Mutations in a minibinder against an archaeal SET domain protein

The site on this archaeal SET domain protein posed a mixed chemical problem. It combined a strand rich in hydrophobic side chains, loops bearing lysine and arginine, and a helical patch of aromatic and polar residues. An 80-residue minibinder had to accommodate all three. The structures and binding effects described here, however plausible, were computed and not measured.

Target sequence: MNIVIKNIGKKGKGVFAGKNFRKGKTILKIKHNNLLSEKEASSVSYHYQNHMSYVGSNKYSIMKSPERYINHSCDPNSYFKHANIYNEQLISIKPIKKGQEITCDYTIDSNPADIWMMKCRCGSKNCRKIIKPGFKKLKGKIQKGYIKYAPPWNKI

Starting binder: DERREEEEELRELIEEKMERVLEDIDDDDEDGNVKIRAFFHDDDDDDSLELTVIMEDGDGNIIQVVRFKFRWKDIEEILK

Predicted structure:
């Protein structure tokens, strides 16, 4: 009831709010049961590598439904809070109304050592167009606005 | 340690090429948010470095996978 997964055409699937959330509310609790080392992560099937998430301490987890369907936005309404390598929460950073898409900025909790890039058409006013790992490579003003949501490995 | 520096230089070159590929994709493309990922495998047995590059559409479907294998002795030439 907290969320609904919907097909959204050309973007694939998305996660939508099933109820209203005030700022700072836990939307999902995520537990990582099978952690992979860097070497193990590079050895899994390409299908699973699409859904790999860095969780700190050189460990990766394969994302499951529903969190694997959370889309990127350069103007997000949520973030992933990493309590430890086993436990994550998806938390609102501003009010979300029932029926709104729940989005995150993928760069905030990215591992700067990962190699990926994504073309972005999120439509936000300050869309970065090409999304890359590396929180510290974001423009300083964007970094400053995001710093309290950054995981330990991106908070120097 | 020379190999770590060479790998990092190759990574930067690959990232530059990945960005150019994404910039060349028409904004009117119907495939949504195209994503490119890459990873290296160091093969201890034959003294080589393998690079796998994966291109995906916005749904996560794999469009293309390309693999490269470099002998370490040749990498210096490639970077220069």
């Amino acid at each position: 009831m907290n969320i609904v997964i919907k097909n959204i055409g050309k973007k694939g699937k998305g996660v939508f709010a099933g109820k209203n959330f005030r700022k700072g509310k836990t939307i999902l609790k995520i537990k990582h049961n099978n952690l992979l080392s860097e070497k193990e992560a590079s050895s899994v099937s390409y299908h699973y590598q699409n859904h790999m998430s860095y969780v700190g301490s050189n460990k990766y987890s394969i994302m499951k439904s529903p969190e694997r369907y959370i889309n990127h936005s350069c103007d997000p309404n949520s973030y992933f809070k990493h309590a430890n390598i086993y436990n994550e929460q998806l938390i609102s950073i501003k009010p979300i109304k029932k029926g709104q898409e729940i989005t995150c900025d993928y760069t905030i909790d990215s591992n700067p050592a990962d190699i990926w890039m994504m073309k972005c058409r999120c439509g936000s006013k300050n869309c970065r167009k090409i999304i890359k790992p590396g929180f510290k490579k974001l423009k300083g003003k964007i970094q400053k606005g995001y710093i309290k949501y950054a995981p330990p490995w991106n908070k120097i | 340690d020379e190999r770590r520096e060479e790998e990092e230089e190759l990574r930067e070159l690959i990232e530059e090429k990945m960005e150019r590929v994404l910039e060349d994709i028409d904004d009117d493309d119907e495939d949504g948010n195209v994503k490119i990922r890459a990873f290296f495998h160091d093969d201890d047995d034959d003294d080589s470095l393998e690079l796998t590059v994966i291109m995906e559409d916005g749904d996560g479907n794999i469009i293309q996978v390309v693999r490269f294998k470099f002998r370490w002795k040749d990498i210096e030439e490639i970077l220069k």

The binder's first strand paired with the target's I115–K119 strand, its helix lay over the same segment, and its acidic loop approached the target's R121. Its sheet also faced the target's Y46, Q49 and N50. All mutations below were in the binder.

Design 1. Modeling suggested that, upon E23K+E30Q+R37E, the binder lost affinity for the target. On the first strand, R37 had hydrogen-bonded to the target's N50 and Q49 backbone, whereas glutamate kept only the packing on W116. In the loop, Q30 largely withdrew from the target's K10. Removing polar contacts at both places may have been the cost.

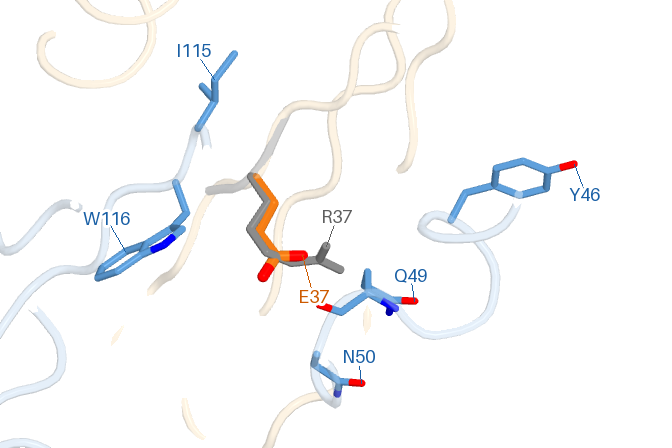
R37E near the target's Q49, N50 and W116, with the old side chain gray, the new one orange and target residues blue. Each close-up shows one of several predicted models, with close polar atoms joined by dashes; some don't hold up in repeat predictions, and the text doesn't count them.

Design 2. In terms of predicted binding, L22I+R37T was a step backward from the starting design. On the helix, isoleucine still packed against the target's M117, M118 and I130, but leucine's backbone hydrogen bond to K119 disappeared. Threonine, like glutamate before it, failed to engage the target's Q49 and N50. Either loss could have mattered.

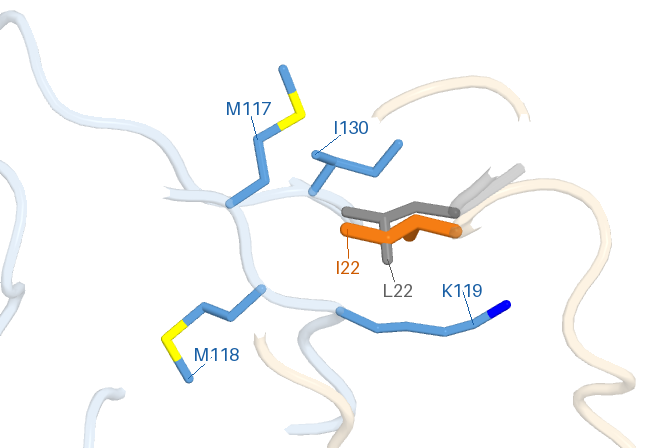
L22I among the target's M117, M118, K119 and I130.

Design 3. Carrying D26N+G32S+K35R, the modeled complex appeared about as stable as the starting one. Loop positions 26 and 32 gave up backbone hydrogen bonds to the target's R121, and R35 packed on M118 but no longer on W116. A new salt bridge from the binder's D27 to the target's R121 may have compensated. The starting design was kept.

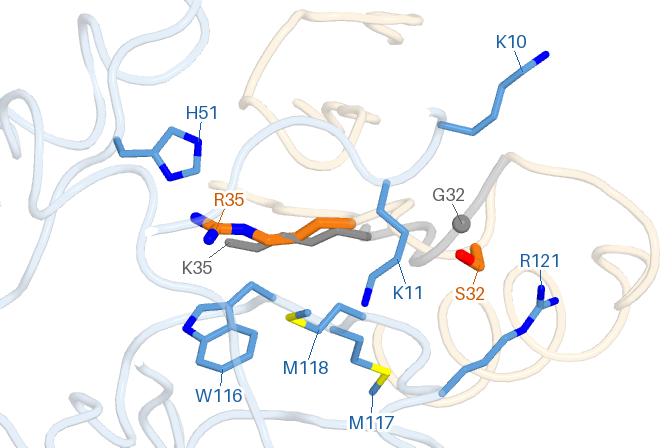
K35R and G32S with the target's W116, M118 and R121.

Design 4. Relative to the starting design, I36K+H41T+V65Y+R67V greatly weakened the predicted association. No reliable bound structure emerged. I36 had paired through its backbone with the target's M117, while V65 and R67 had rested on Y46. A charge at position 36 may have disturbed the pairing strand, though it was not tested alone.

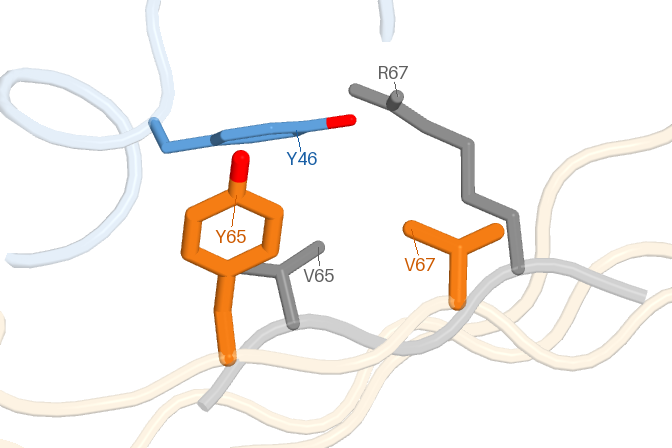
V65Y and R67V near the target's Y46, with the variant laid onto the earlier design's pose.

Design 5. The R11K+D59K variant was predicted to be a stronger binder than the starting design. On the helix, K11 kept only part of arginine's contacts, bonding to the target's P112 backbone and packing on I115. In a loop, K59 replaced aspartate's hydrogen bond to the target's G12 with packing on K10 and G12. These contacts did not clearly explain the gain. Both mutations were carried forward.

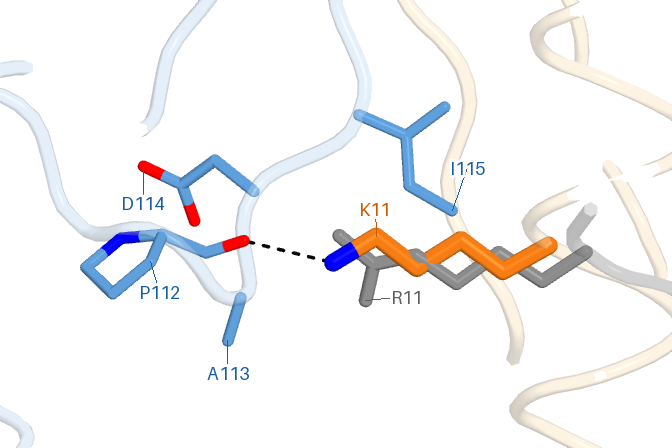
R11K beside the target's P112, A113, D114 and I115.

Design 6. With K35I+R37N, predicted binding stayed put relative to the best design so far. I35 lost touch with the target's W116 but kept M118. N37 exchanged arginine's bond to the target's Q49 backbone for a hydrogen bond and packing with N50. Unlike glutamate or threonine, it retained a polar link to that helix, which may explain its tolerance. Design 5 remained the parent.

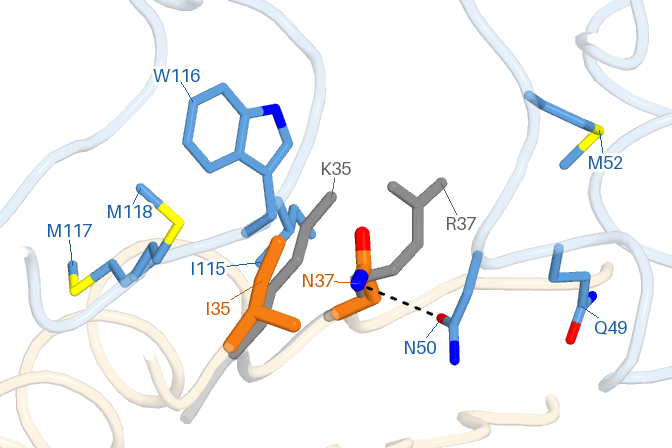
R37N and K35I with the target's Q49, N50, W116 and M118.

Design 7. Modeling suggested that, upon L22Q+E23L+D27N+A38R, the binder lost much of its affinity. The complex could not be placed with confidence. L22 had occupied the target's M117, M118 and I130 patch, D27 had formed a salt bridge with K119, and A38 had sat against I115. Added polarity, lost charge and added bulk were all plausible causes.

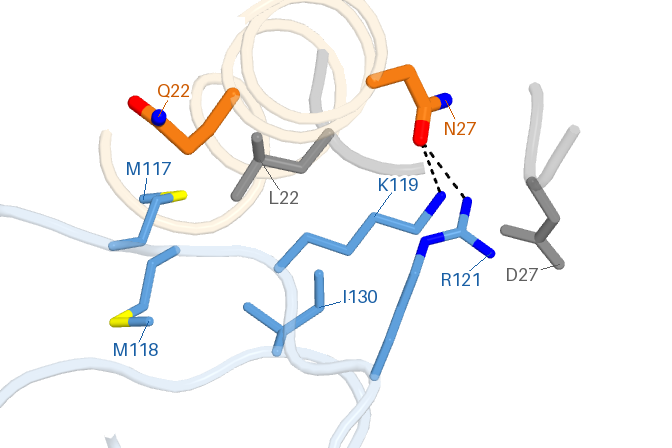
L22Q and D27N near the target's M117, M118, K119, R121 and I130.

Design 8. In terms of computed binding, E19D+I62V+V65I+R67Y fell behind the best design so far. The shorter D19 preserved the salt bridge to the target's K132, positions 62 and 65 still packed on Y46, and Y67 made no lasting contact. The binder's M18 slipped off the target's W116, but otherwise the contacts offered little explanation.

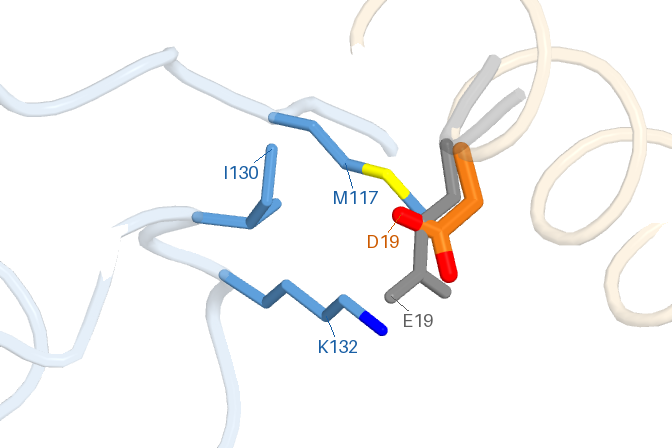
E19D with the target's M117, I130 and K132.

Design 9. Carrying E15A+G32E+V34A+I62L, the predicted complex appeared far less stable than the best design so far. A15 scarcely reached the target's M117, and L62 left Y46. A34 kept the backbone pairing with the target's K119, and E32 gained packing on R121. Trimming side chains may have loosened the whole fit, since the binder's K11, D26 and K35 also lost contacts.

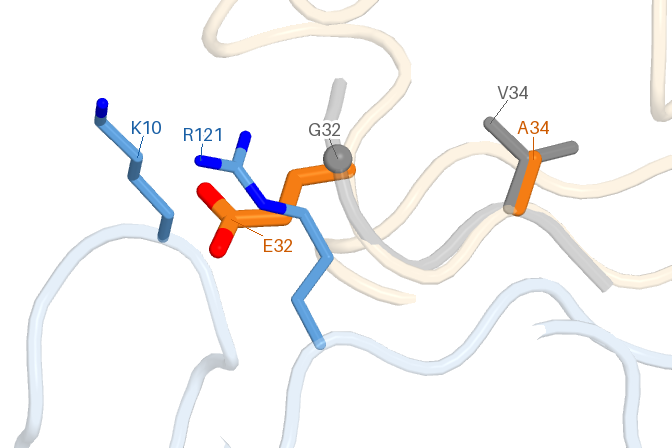
V34A and G32E with the target's K10 and R121.

Design 10. Relative to the best design so far, K11Y+L22Q+E56N sharply weakened the modeled association. No dependable pose was found. The binder's K11 had bonded to the target's P112 backbone, and E56 to N50. This second large loss involving L22Q suggested that an amide suited the hydrophobic patch poorly, although other mutations accompanied it both times.

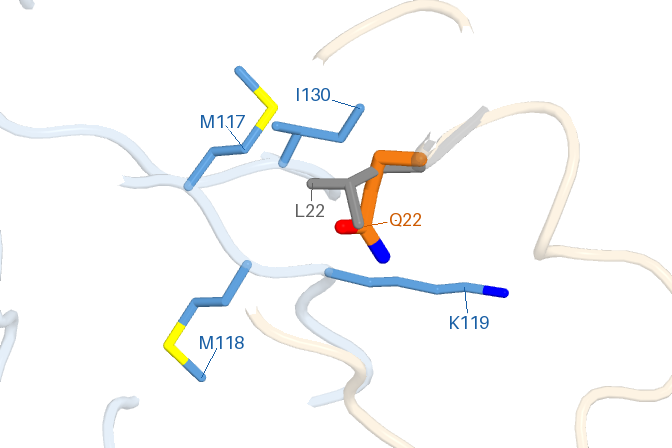
L22Q facing the target's M117, M118, K119 and I130.

Design 11. The D27Y+N33H+F39Y+I62Y variant was predicted to be a much weaker binder than the best design so far. Y39 and Y62 added hydrogen bonds along the target's helix between Y46 and N50, and H33 remained peripheral. Y27, however, surrendered aspartate's salt bridge to the target's K119 and backbone bond to R121. The binder's D26 also released the target's R121. The new helix contacts apparently could not offset a loosened acidic loop.

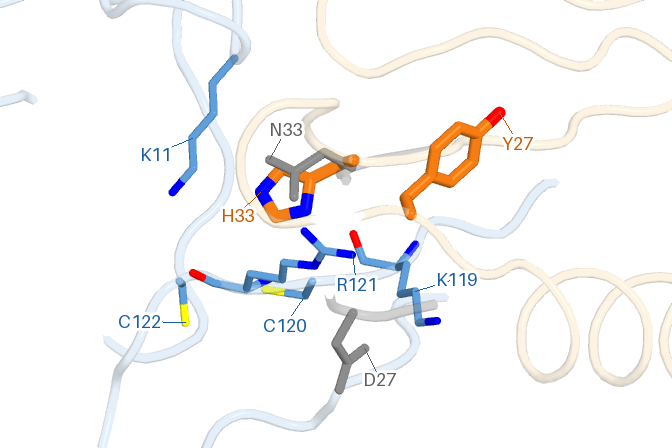
N33H and D27Y near the target's K119, C120 and R121.

Design 12. With E23M+D26P, predicted binding went up over the best design so far. On the helix, E23 had only grazed the target's I130, whereas methionine packed against it, a natural match of nonpolar side chains. P26 preserved the backbone bond to the target's R121 and may have stiffened the loop. Both mutations were retained, their separate contributions unknown.

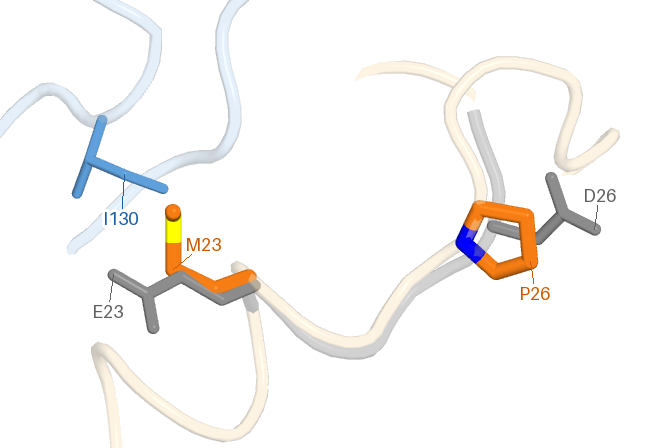
D26P and E23M with the target's I130.

Design 13. Modeling suggested that, upon K11I+P26Y+I54R+G58E, the binder lost a great deal of affinity. Its placement became uncertain. Isoleucine could not supply lysine's hydrogen bonds to the target's P112 and A113 backbone, and arginine put a charge where I54 had packed on Y46. Replacing proline and glycine may also have reshaped two binder loops.

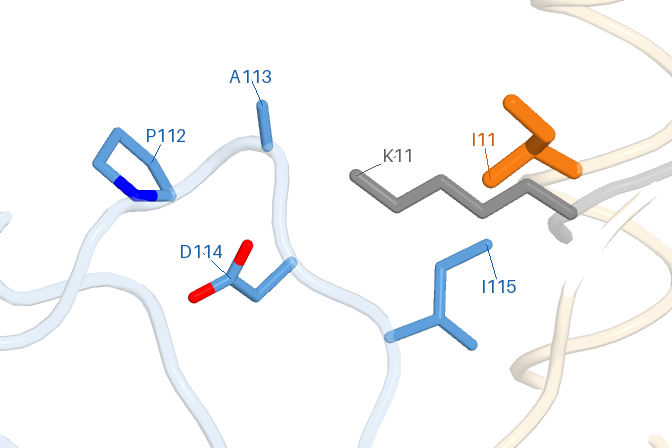
K11I beside the target's P112, A113, D114 and I115.

Design 14. In terms of predicted binding, E15R+D29E+K35M+E56Y improved on the best design so far. E15 had simply packed on the target's M117, while R15 added packing on I115 and hydrogen bonds to the A113 and D114 backbone, whose carbonyls suit a guanidinium group. On the second strand, Y56 kept the contact with the target's N50 and added packing and a hydrogen bond with Y46. M35 still covered the target's W116 and M118, and E29 lost a backbone bond to K10. Positions 15 and 56 seemed the likeliest contributors. All four mutations were carried forward.

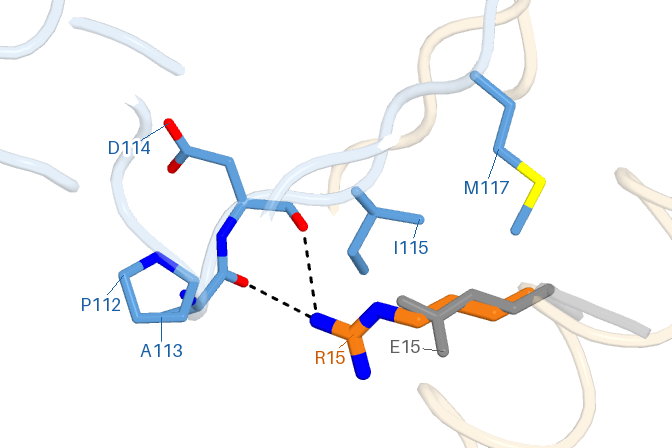
E15R near the target's A113, D114, I115 and M117.

Design 15. Carrying M18F+E19Q, the modeled complex appeared less stable than the best design so far. On the helix, the rigid F18 lost methionine's contact with the target's W116, and neutral Q19 lost the salt bridge to K132. A new bridge from the binder's E12 to the target's K137 apparently did not make up for them.

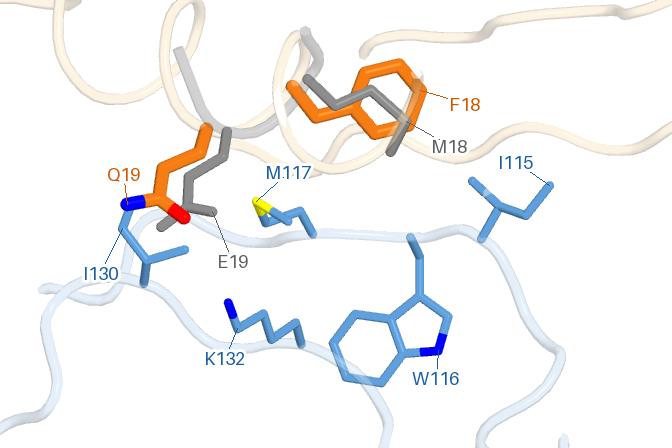
M18F and E19Q with the target's I115, W116, M117 and K132.

Design 16. Relative to the best design so far, D31N+G32D+H41M strengthened the predicted association. D32 packed on the target's K11 and R121 and bonded to the R121 backbone, placing an acid between basic residues. M41 packed on the target's S42, which histidine had only brushed, and N31 remained marginal. The loop traded several contacts, including the binder's D27 bridge to the target's K119, so the source of the gain was uncertain. All three mutations were kept.

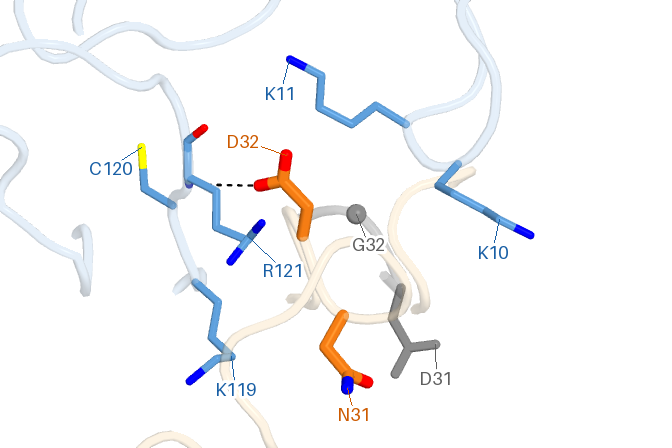
G32D and D31N near the target's K10, K11, K119 and R121.

Design 17. The R20E+K59A variant was predicted to bind about as well as the best design so far. Neither residue at helix position 20 held a contact. A59 replaced lysine's packing on the target's K10 and G12 with a backbone hydrogen bond to K10, suggesting that a long side chain was dispensable there. Neither mutation was adopted.

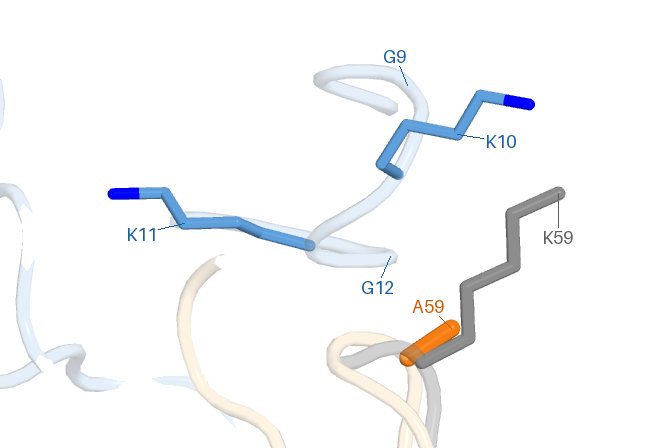
K59A beside the target's G9, K10, K11 and G12.

Design 16 was the best overall, with a confidently modeled interface and far better predicted binding than the start.

Final binder: DERREEEEELKELIREKMERVLMDIPDDEENDNVMIRAFFMDDDDDDSLELTVIMYDGKGNIIQVVRFKFRWKDIEEILK

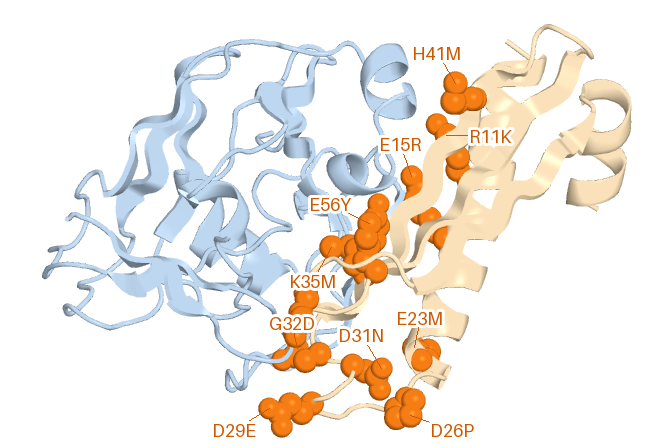
The final complex, with the target pale blue, the binder pale orange and side chains that differ from the start as orange spheres.

The predictions favored a binder whose V34, I36 and A38 paired by backbone with the target's K119, M117 and I115. Around that pairing, they favored flexible or aliphatic nonpolar side chains, with the binder's M18, L22, M23 and M35 covering the target's I115–M118 and I130. They also favored arginine at binder position 15 for the target's backbone carbonyls, an acid at 19 for its K132, and acids at 27 and 32 near its R121. Toward the target's Y46 and N50, the preferred set was arginine or asparagine at binder position 37, tyrosine at 56 and isoleucines at 54 and 62.

Mutations to avoid, on the same predictions, included glutamine at 22, positive charges at 36, 38 or 54, loss of the acid at 19 or 27, and side chains at 11 or 37 that lost their hydrogen bonds to the target. Because every mutation was tested in combination, each of these preferences remained an inference.